# Tuning a nanobody against a Kosakonia DUF7480 protein

The target is a DUF7480 domain-containing protein from Kosakonia: MMKNAFALLLPLLLAGCPMGDRINMRIAQSTVVNNQLCVSVDKPDAREKILAVSVWDYSTTHYVYEKSYATAPQLLEPGKCISGLEAFAFKEGNKYNVSVRTGLRSYEARFAVSKQGNRLVVSALKN

The starting nanobody, numbered sequentially along its chain: DVQLVESGGGLVQPGGSLRLSCAASESISNILEMAWYRQGPGEQRELVAVIFFLGTTDYADSVKGRFTISRDNAKNMVYLLMSNLRPEDTAVYYCNRLASNPWGQGTQVTVSS

Computed backbone of the complex, before any changes:
């Protein structure tokens, strides 16, 4: 039964949560657009809004960046790059978790950063 | 789920000050964000202030410059210092997270002469 295989893969998402901060979690996508890190969510709920974005650095086991939209929430549009990450410099060789927090849940993108020449490359981490 | 208990509300005159406290059932030192909300009579609950792990704060326009949110991880507490209070600040105040988490009982703040 192929549907059961998807259900068994979802529990692995919890292993990627930053230290002790548990929230209903789904996967966000990580890509590179215009040589910048792009995090996006394919299937948000209708009218779901972004309240905060944070970056966890696995090398320091610590949050290293946060940005609030809590008082001016932004619509979470399907497939669109989340704003606010442009101010954070993702380091080559590091692994990160980006959390997009809404009023309903968090969306987590886990990835490693590398470069090919001057081109930023992002590799999604398996849970 | 984090259990949260609000306290420190009361009756205060316009222009006065009050400090609200929020006691958490577990350590908040690992929690990304803590927030204060309020709900006035017949109104929807609204965000008042939020404080994040790295100390970033955000405030509703209606309270900016008058209210200060802080957290004391050693005491497992979140505070809301309210200054220059106005009658429209009258509400039940709740602390919570930005994501889904059960609401506490809240603490009533009444600003009236």
């Amino acid at each position: 039964m192929m549907k059961n295989a998807f259900a068994l893969l979802l529990p692995l998402l919890l292993a990627g949560c930053p230290m002790g901060d548990r929230i209903n979690m789904r996967i966000a996508q990580s890509t590179v657009v215009n040589n910048q890190l792009c995090v996006s969510v394919d299937k948000p709920d209708a009218r779901e809004k972004i309240l905060a974005v944070s970056v966890w650095d696995y090398s320091t086991t610590h949050y290293v960046y946060e940005k609030s939209y809590a008082t001016a929430p932004q619509l979470l549009e399907p497939g669109k790059c989340i704003s606010g990450l442009e101010a954070f410099a993702f380091k080559e060789g590091n692994k990160y978790n980006v959390s997009v927090r809404t009023g309903l849940r968090s969306y987590e993108a886990r990835f490693a950063v590398s470069k090919q020449g001057n081109r930023l490359v992002v590799s999604a981490l398996k849970n | 789920d984090v259990q949260l208990v609000e306290s420190g509300g009361g009756l205060v005159q316009p222009g006065g000050s009050l400090r609200l406290s929020c006691a958490a059932s577990e350590s908040i030192s690992n929690i990304l964000e803590m927030a204060w909300y309020r709900q006035g009579p017949g109104e929807q609950r609204e965000l008042v202030a939020v404080i994040f792990f790295l100390g970033t704060t955000d405030y509703a326009d209606s309270v900016k410059g008058r209210f200060t949110i802080s957290r004391d991880n050693a005491k497992n507490m979140v505070y809301l210092l309210m200054s220059n209070l106005r009658p429209e600040d009258t509400a039940v105040y709740y602390c919570n997270r930005l994501a889904s988490n059960p609401w506490g009982q809240g603490t009533q703040v009444t600003v009236s002469s």

Every structure and binding outcome here is a computer prediction, not a measurement.

## What does T56->N + L98->W do?

This variant is predicted to be strongly deleterious, so the starting design remains the parent. T56 in the binder's CDR2 hydrogen-bonds to target E66, while L98 in CDR3 rests against target L51 and A70. Tryptophan may be too bulky there, but the variant cannot be placed reliably, leaving the cause open.

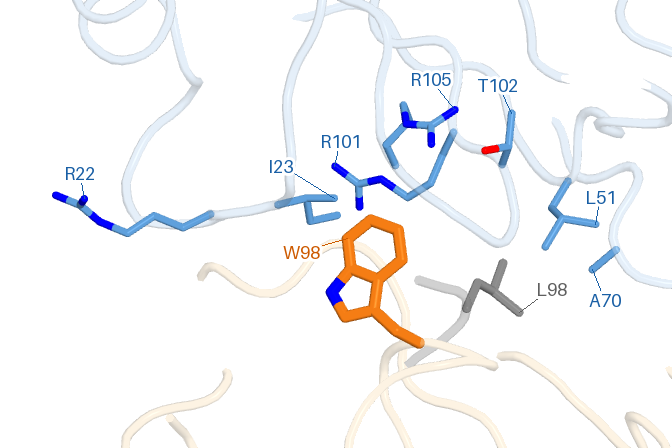
L98->W overlaid on the parent's pose, with the old side chain gray, the new one orange and target residues, including L51, A70 and R101, blue. Throughout, dashed lines are the polar contacts of just the one model drawn; only those that persist from model to model count as bonds in the text.

## How does E33->Y + F52->L + N101->E fare?

The combination is predicted to be beneficial and becomes the parent. In CDR1, E33 forms a salt bridge with target R101 but sits near the target's negative D21. Tyrosine lies against target L51 and R101 instead, plausibly relieving that repulsion. Binder L52 keeps phenylalanine's contacts with target A52, E66 and S68, and binder position 101 has no lasting partner either way. No single replacement can take the credit.

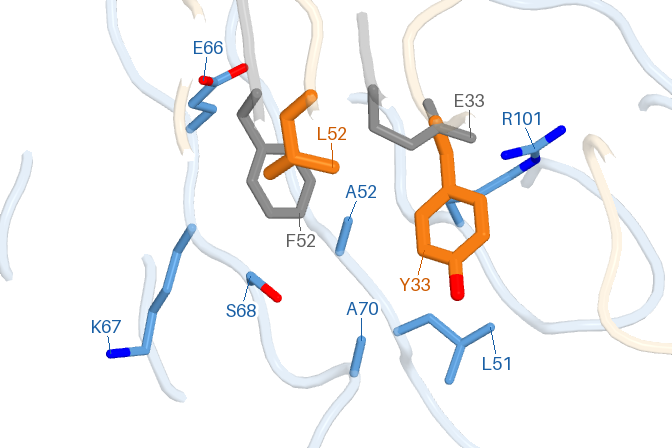
F52->L and E33->Y beside target L51, A52, E66, S68 and R101.

## What about L52->N + T56->S + L98->P?

The prediction is strongly deleterious, and the parent stays. Binder L52 and T56 normally meet the target strand around E66, while L98 now touches target I23, G103 and L104. Losing both hydrophobic leucines may be costly, though no dependable binding geometry emerges to confirm it.

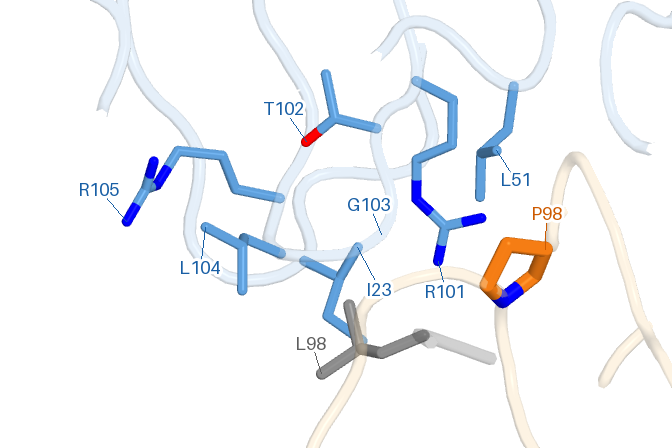
L98->P overlaid on the parent's pose near target I23, G103 and L104.

## What happens with L32->P + S100->A?

Predicted to be beneficial, both replacements are carried forward. Proline in CDR1 keeps leucine's contact with target Y63 but leaves D21. Alanine in CDR3 gives up serine's hydrogen bond to the target's G103 backbone. Meanwhile binder Y33 trades target L51 for A52 and S54, hydrogen-bonding to the latter. Proline may stiffen the loop in a shape that suits its neighbor.

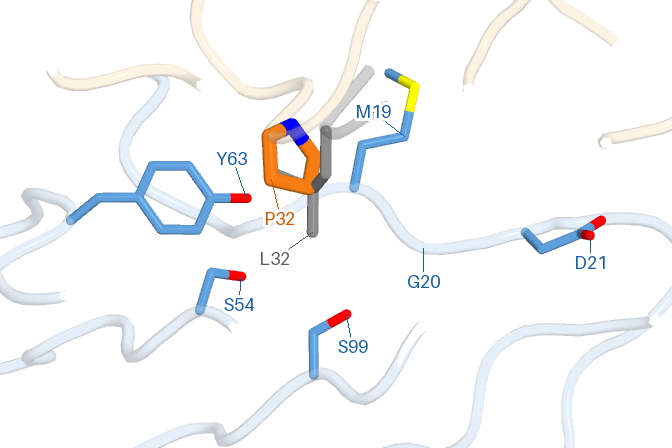
L32->P near target D21, S54 and Y63.

## Where does V50->M + L98->W + A99->S lead?

It leads to a strongly deleterious prediction and is dropped. In the parent, V50 touches target A70, L98 fits against target L51 and R101, and the backbones of L98 and A99 bond to R101. In the variant the binder shifts, methionine and tryptophan only graze the target, and serine bonds to the target's G103 backbone. The larger side chains probably fit poorly.

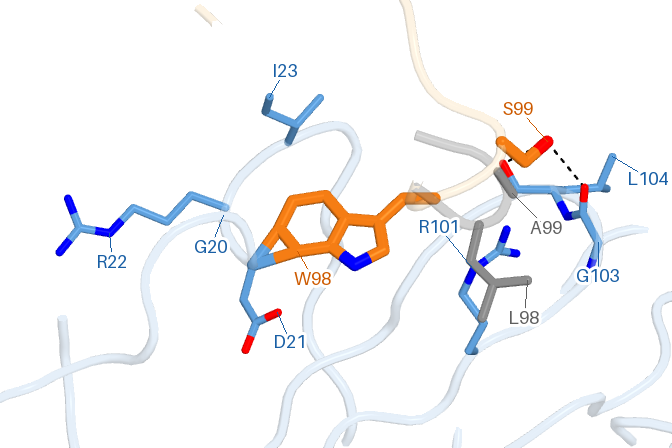
L98->W and A99->S near target R101 and G103, with the parent overlaid on the new pose.

## What comes of S27->R + Y59->L + A99->L?

This set is predicted to be neutral, so the parent is kept. Binder position 27 stays off the interface, and 59 only brushes target T71. Leucine at 99 loosens contact with target R101 and G103, perhaps offset by a new hydrogen bond from binder D58 to the target's A70 backbone.

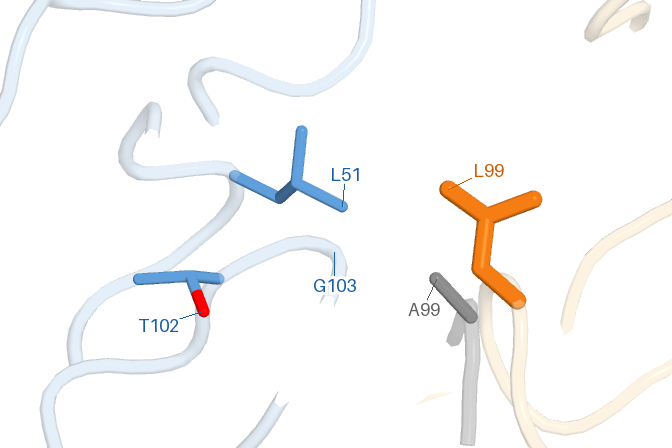
A99->L near target L51, T102 and G103.

## How does T56->S + A100->L compare?

It is predicted to be deleterious and is set aside. Serine preserves threonine's bonds to target E66, and leucine adds contact with target I23 and R101. However, binder D58 and R97 lose hydrogen bonds to the target backbone at T71 and G20, which may outweigh the gains.

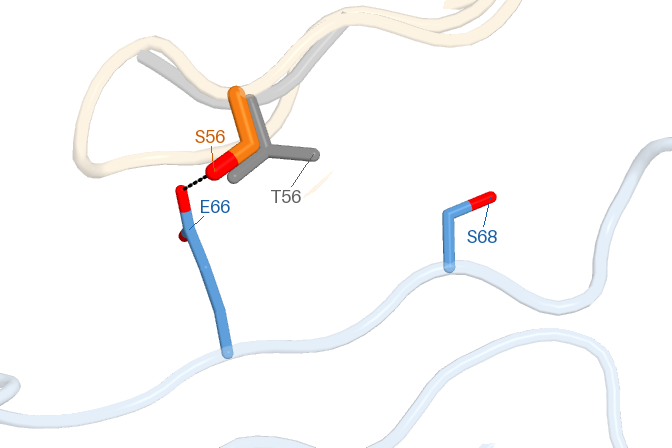
T56->S beside target E66 and S68.

## What is the effect of S27->N + F53->A?

The predicted effect is beneficial, making this variant the parent. In CDR2, alanine gives up phenylalanine's contact with target H62 but still touches Y63 and keeps its backbone bond to E66. Binder position 27 remains without a steady partner. The ring appears dispensable, although the contacts do not explain the gain.

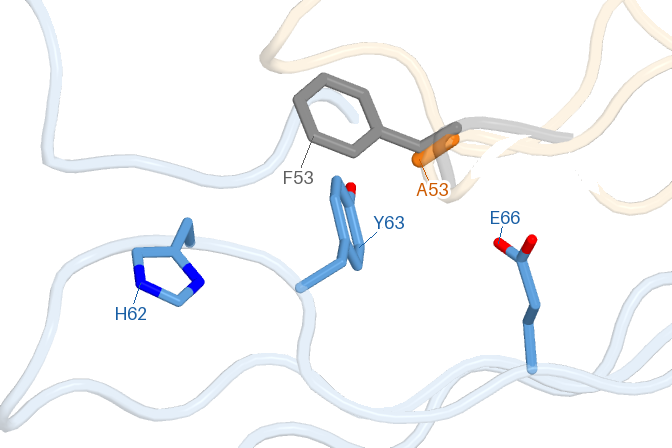
F53->A beside target H62, Y63 and E66.

## What does L54->F + L98->I bring?

A strongly deleterious prediction leaves the parent in place. Phenylalanine covers the same target stretch as binder L54, from Y63 to E66. Isoleucine keeps target L51 but loses both packing and the backbone bond with R101, possibly because it branches closer to the main chain. Binder I31 also lets go of target M19, and Y33 of target V53 and the S54 backbone.

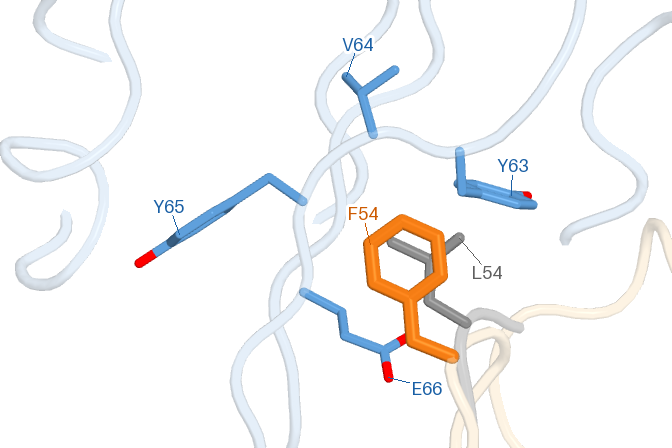
L54->F along target Y63, V64, Y65 and E66.

## And N30->I + L98->Y?

This pair is predicted to be strongly deleterious and is not kept. In CDR1, isoleucine retains asparagine's backbone bonds and adds hydrophobic contact with target M19 and W56. Tyrosine at 98 loses leucine's fit against target L51 and R101, and binder I31 and Y33 loosen as before. The added packing apparently cannot compensate.

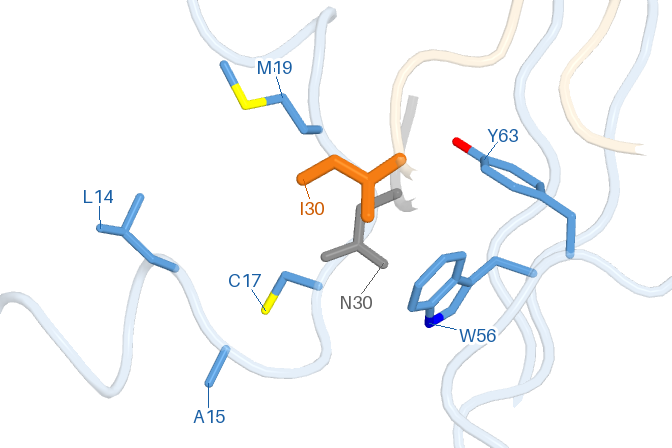
N30->I near target M19, W56 and Y63.

## How does G55->L + R97->G turn out?

The parent stays, as the variant is predicted to be strongly deleterious. Leucine keeps the CDR2 backbone bond to target E66. In CDR3, arginine's bond to the target's G20 backbone gives way to a glycine backbone bond with target R101, and the same CDR1 contacts slip. Removing one glycine and adding another may disturb both loops.

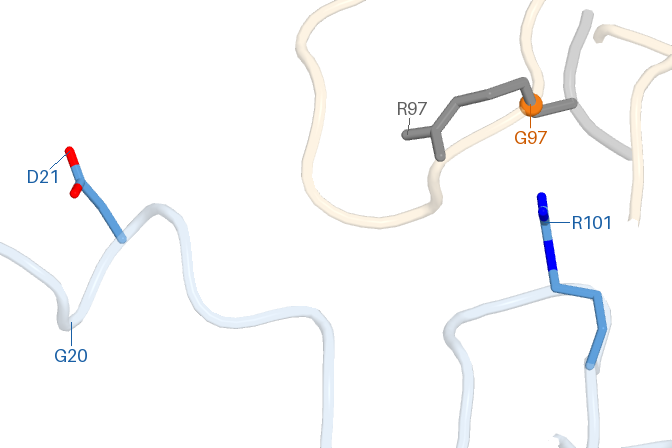
R97->G near target G20, D21 and R101.

## What follows from E26->R + L54->F?

The computed outcome is deleterious, and neither replacement is retained. Binder E26 lies against target M19, whereas arginine finds no stable partner. Phenylalanine this time misses target Y65, and neighboring binder G55 loses its bond to target E66. The ring may suit this strand less well than leucine does.

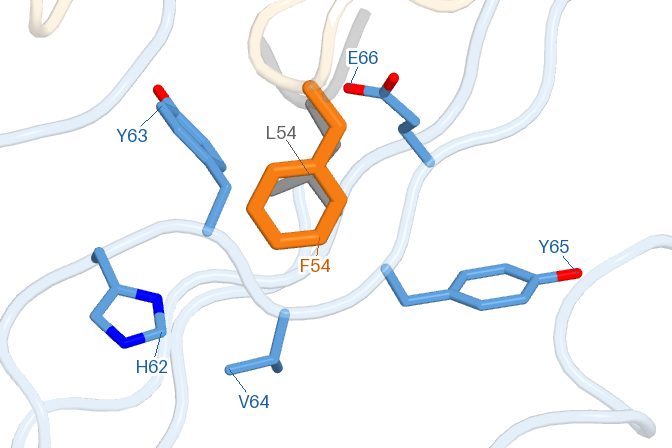
L54->F beside the target stretch from H62 to E66.

## What does L54->D + E101->P do?

These replacements are predicted to be strongly deleterious and are discarded. Binder L54 covers target Y63 through E66, while binder E101 only skims target I23 and N24. No trustworthy complex is found for the variant. Aspartate could be repelled by target E66, though proline might also distort CDR3.

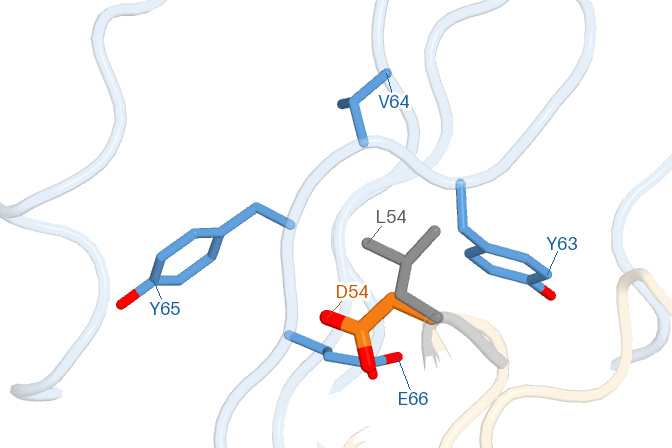
L54->D overlaid on the parent's pose along target Y63 to E66.

## How about Y33->T + G55->K + D58->Q?

With a strongly deleterious prediction, this variant goes no further. Binder Y33 touches target A52, V53, S54 and R101 and hydrogen-bonds to S54 and S99, while the shorter threonine hardly reaches that surface. Lysine keeps the backbone bond to target E66. Glutamine still bonds to target S68 but loses aspartate's bonds to T71. The missing tyrosine is a plausible cost, though it is not isolated.

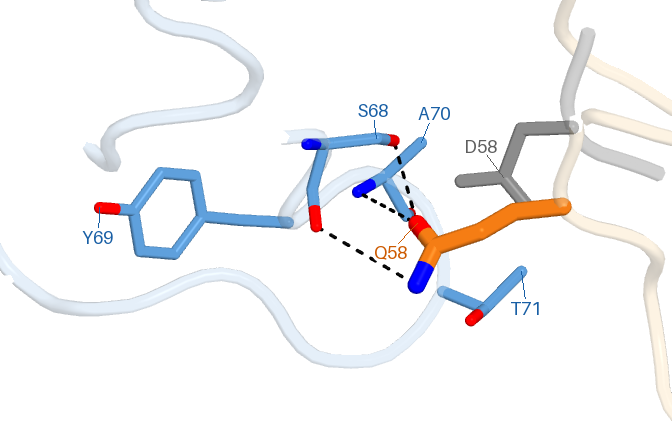
D58->Q beside target S68, A70 and T71.

## What happens with E26->I + L98->Q?

The pair is predicted to be deleterious, so the parent stands. Isoleucine loses glutamate's contact with target M19. Glutamine keeps the backbone bond to target R101 but leaves L51 and hydrogen-bonds to target D21. A polar contact may be a poor substitute for leucine's hydrophobic fit.

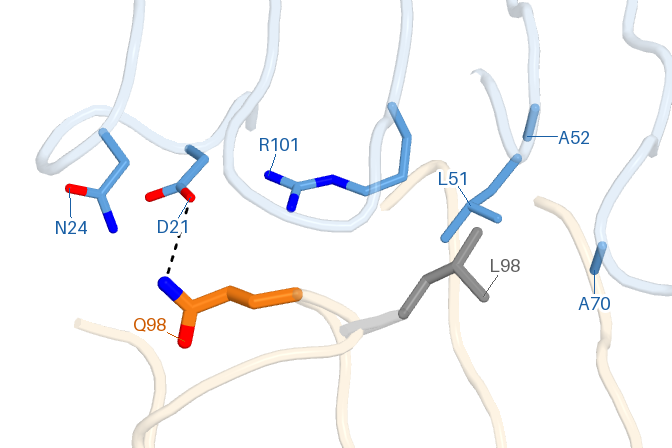
L98->Q near target D21, L51 and R101.

## How does P32->M + Y33->D fare?

It is predicted to be deleterious and is not adopted. Methionine keeps proline's contact with target Y63 and also reaches M19 and R101. Aspartate exchanges tyrosine's network for a salt bridge to target R101, while binder N30 loses its backbone bonds to target M19 and Y63. Charge pairing seems insufficient to replace the ring and its hydroxyl.

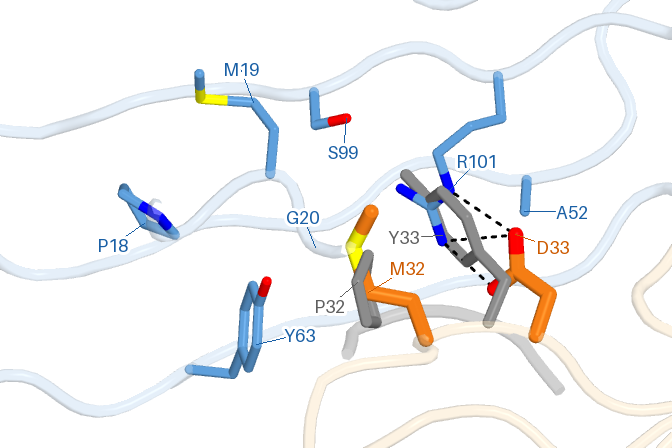
Y33->D and P32->M near target M19, Y63, S99 and R101.

## Where does L52->F + A100->G lead?

The modelled result is strongly deleterious, leaving the parent unchanged. Restoring phenylalanine in CDR2 swaps contact with target K67 for A52, and glycine, like alanine, only brushes target R101. Binder Y33 loses its hydrogen bonds to target S54. Phenylalanine may crowd the tyrosine, or glycine may loosen CDR3.

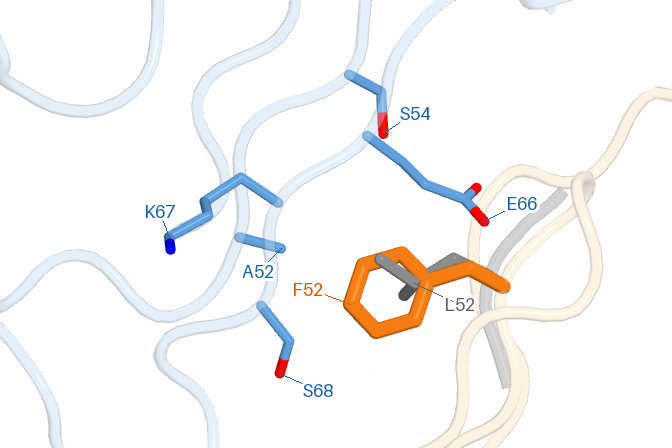
L52->F near target A52, S54, E66, K67 and S68.

## What comes of Y33->E + D58->A?

This variant is predicted to be strongly deleterious, and the parent is kept. Glutamate recovers the original salt bridge to target R101 but forfeits tyrosine's bonds to target S54 and S99. Alanine cannot make aspartate's side-chain bonds to target S68 and T71. Both losses probably contribute.

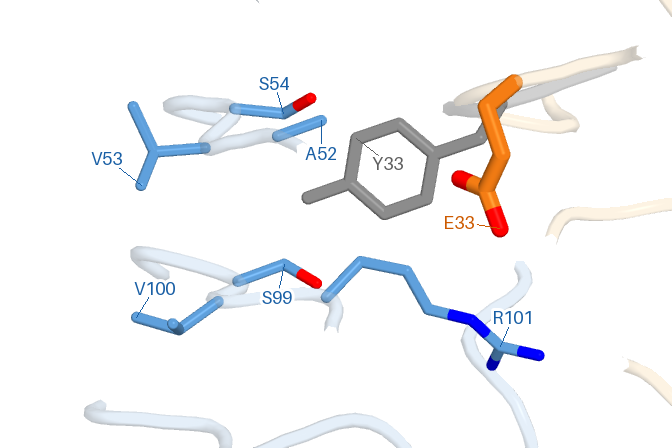
Y33->E near target A52, S54, S99 and R101.

## The design with S27->N + L32->P + E33->Y + F52->L + F53->A + S100->A + N101->E

The last parent is the best design overall, with a confidently modelled interface and a large predicted gain over the start.

Its sequence is: DVQLVESGGGLVQPGGSLRLSCAASENISNIPYMAWYRQGPGEQRELVAVILALGTTDYADSVKGRFTISRDNAKNMVYLLMSNLRPEDTAVYYCNRLAAEPWGQGTQVTVSS

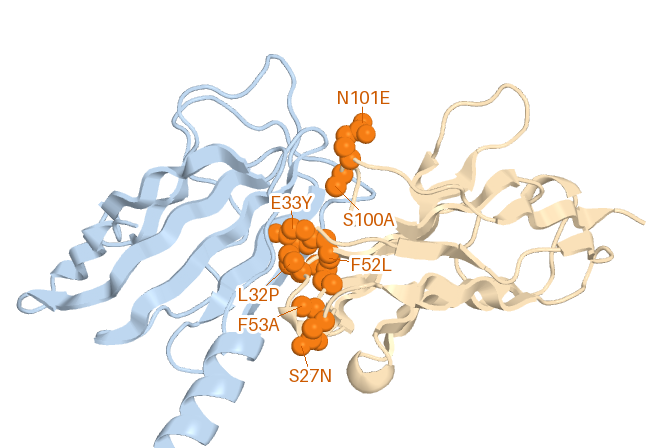
The whole complex, with the target pale blue, the binder pale orange and side chains that differ from the start as orange spheres.

## What this target wants from a binder

In the binder's CDR1, the predictions favor tyrosine at 33, whose ring and hydroxyl engage the target around A52, S54, S99 and R101, with proline beside it at 32. Binder E26, N30 and I31 hold target M19.

In CDR2, they favor a backbone that hydrogen-bonds to target E66 from positions 53 to 56. Leucines at 52 and 54 cover that strand, and alanine suffices at 53. Glycine stays at 55 and threonine at 56, while aspartate at 58 supplies a short polar partner for target S68 and T71.

In CDR3, they favor arginine at 97, reaching the target's G20 backbone, and leucine at 98, against target L51 and R101. Every variant that replaces L98 fares worse, whether with an aromatic residue, isoleucine, proline or glutamine.

Because replacements always come in groups, these preferences are inferences. With that caution, the predictions argue against small or acidic residues at 33, aromatic or polar ones at 52 and 54, and new packing that comes at the expense of the hydrogen bonds around Y33.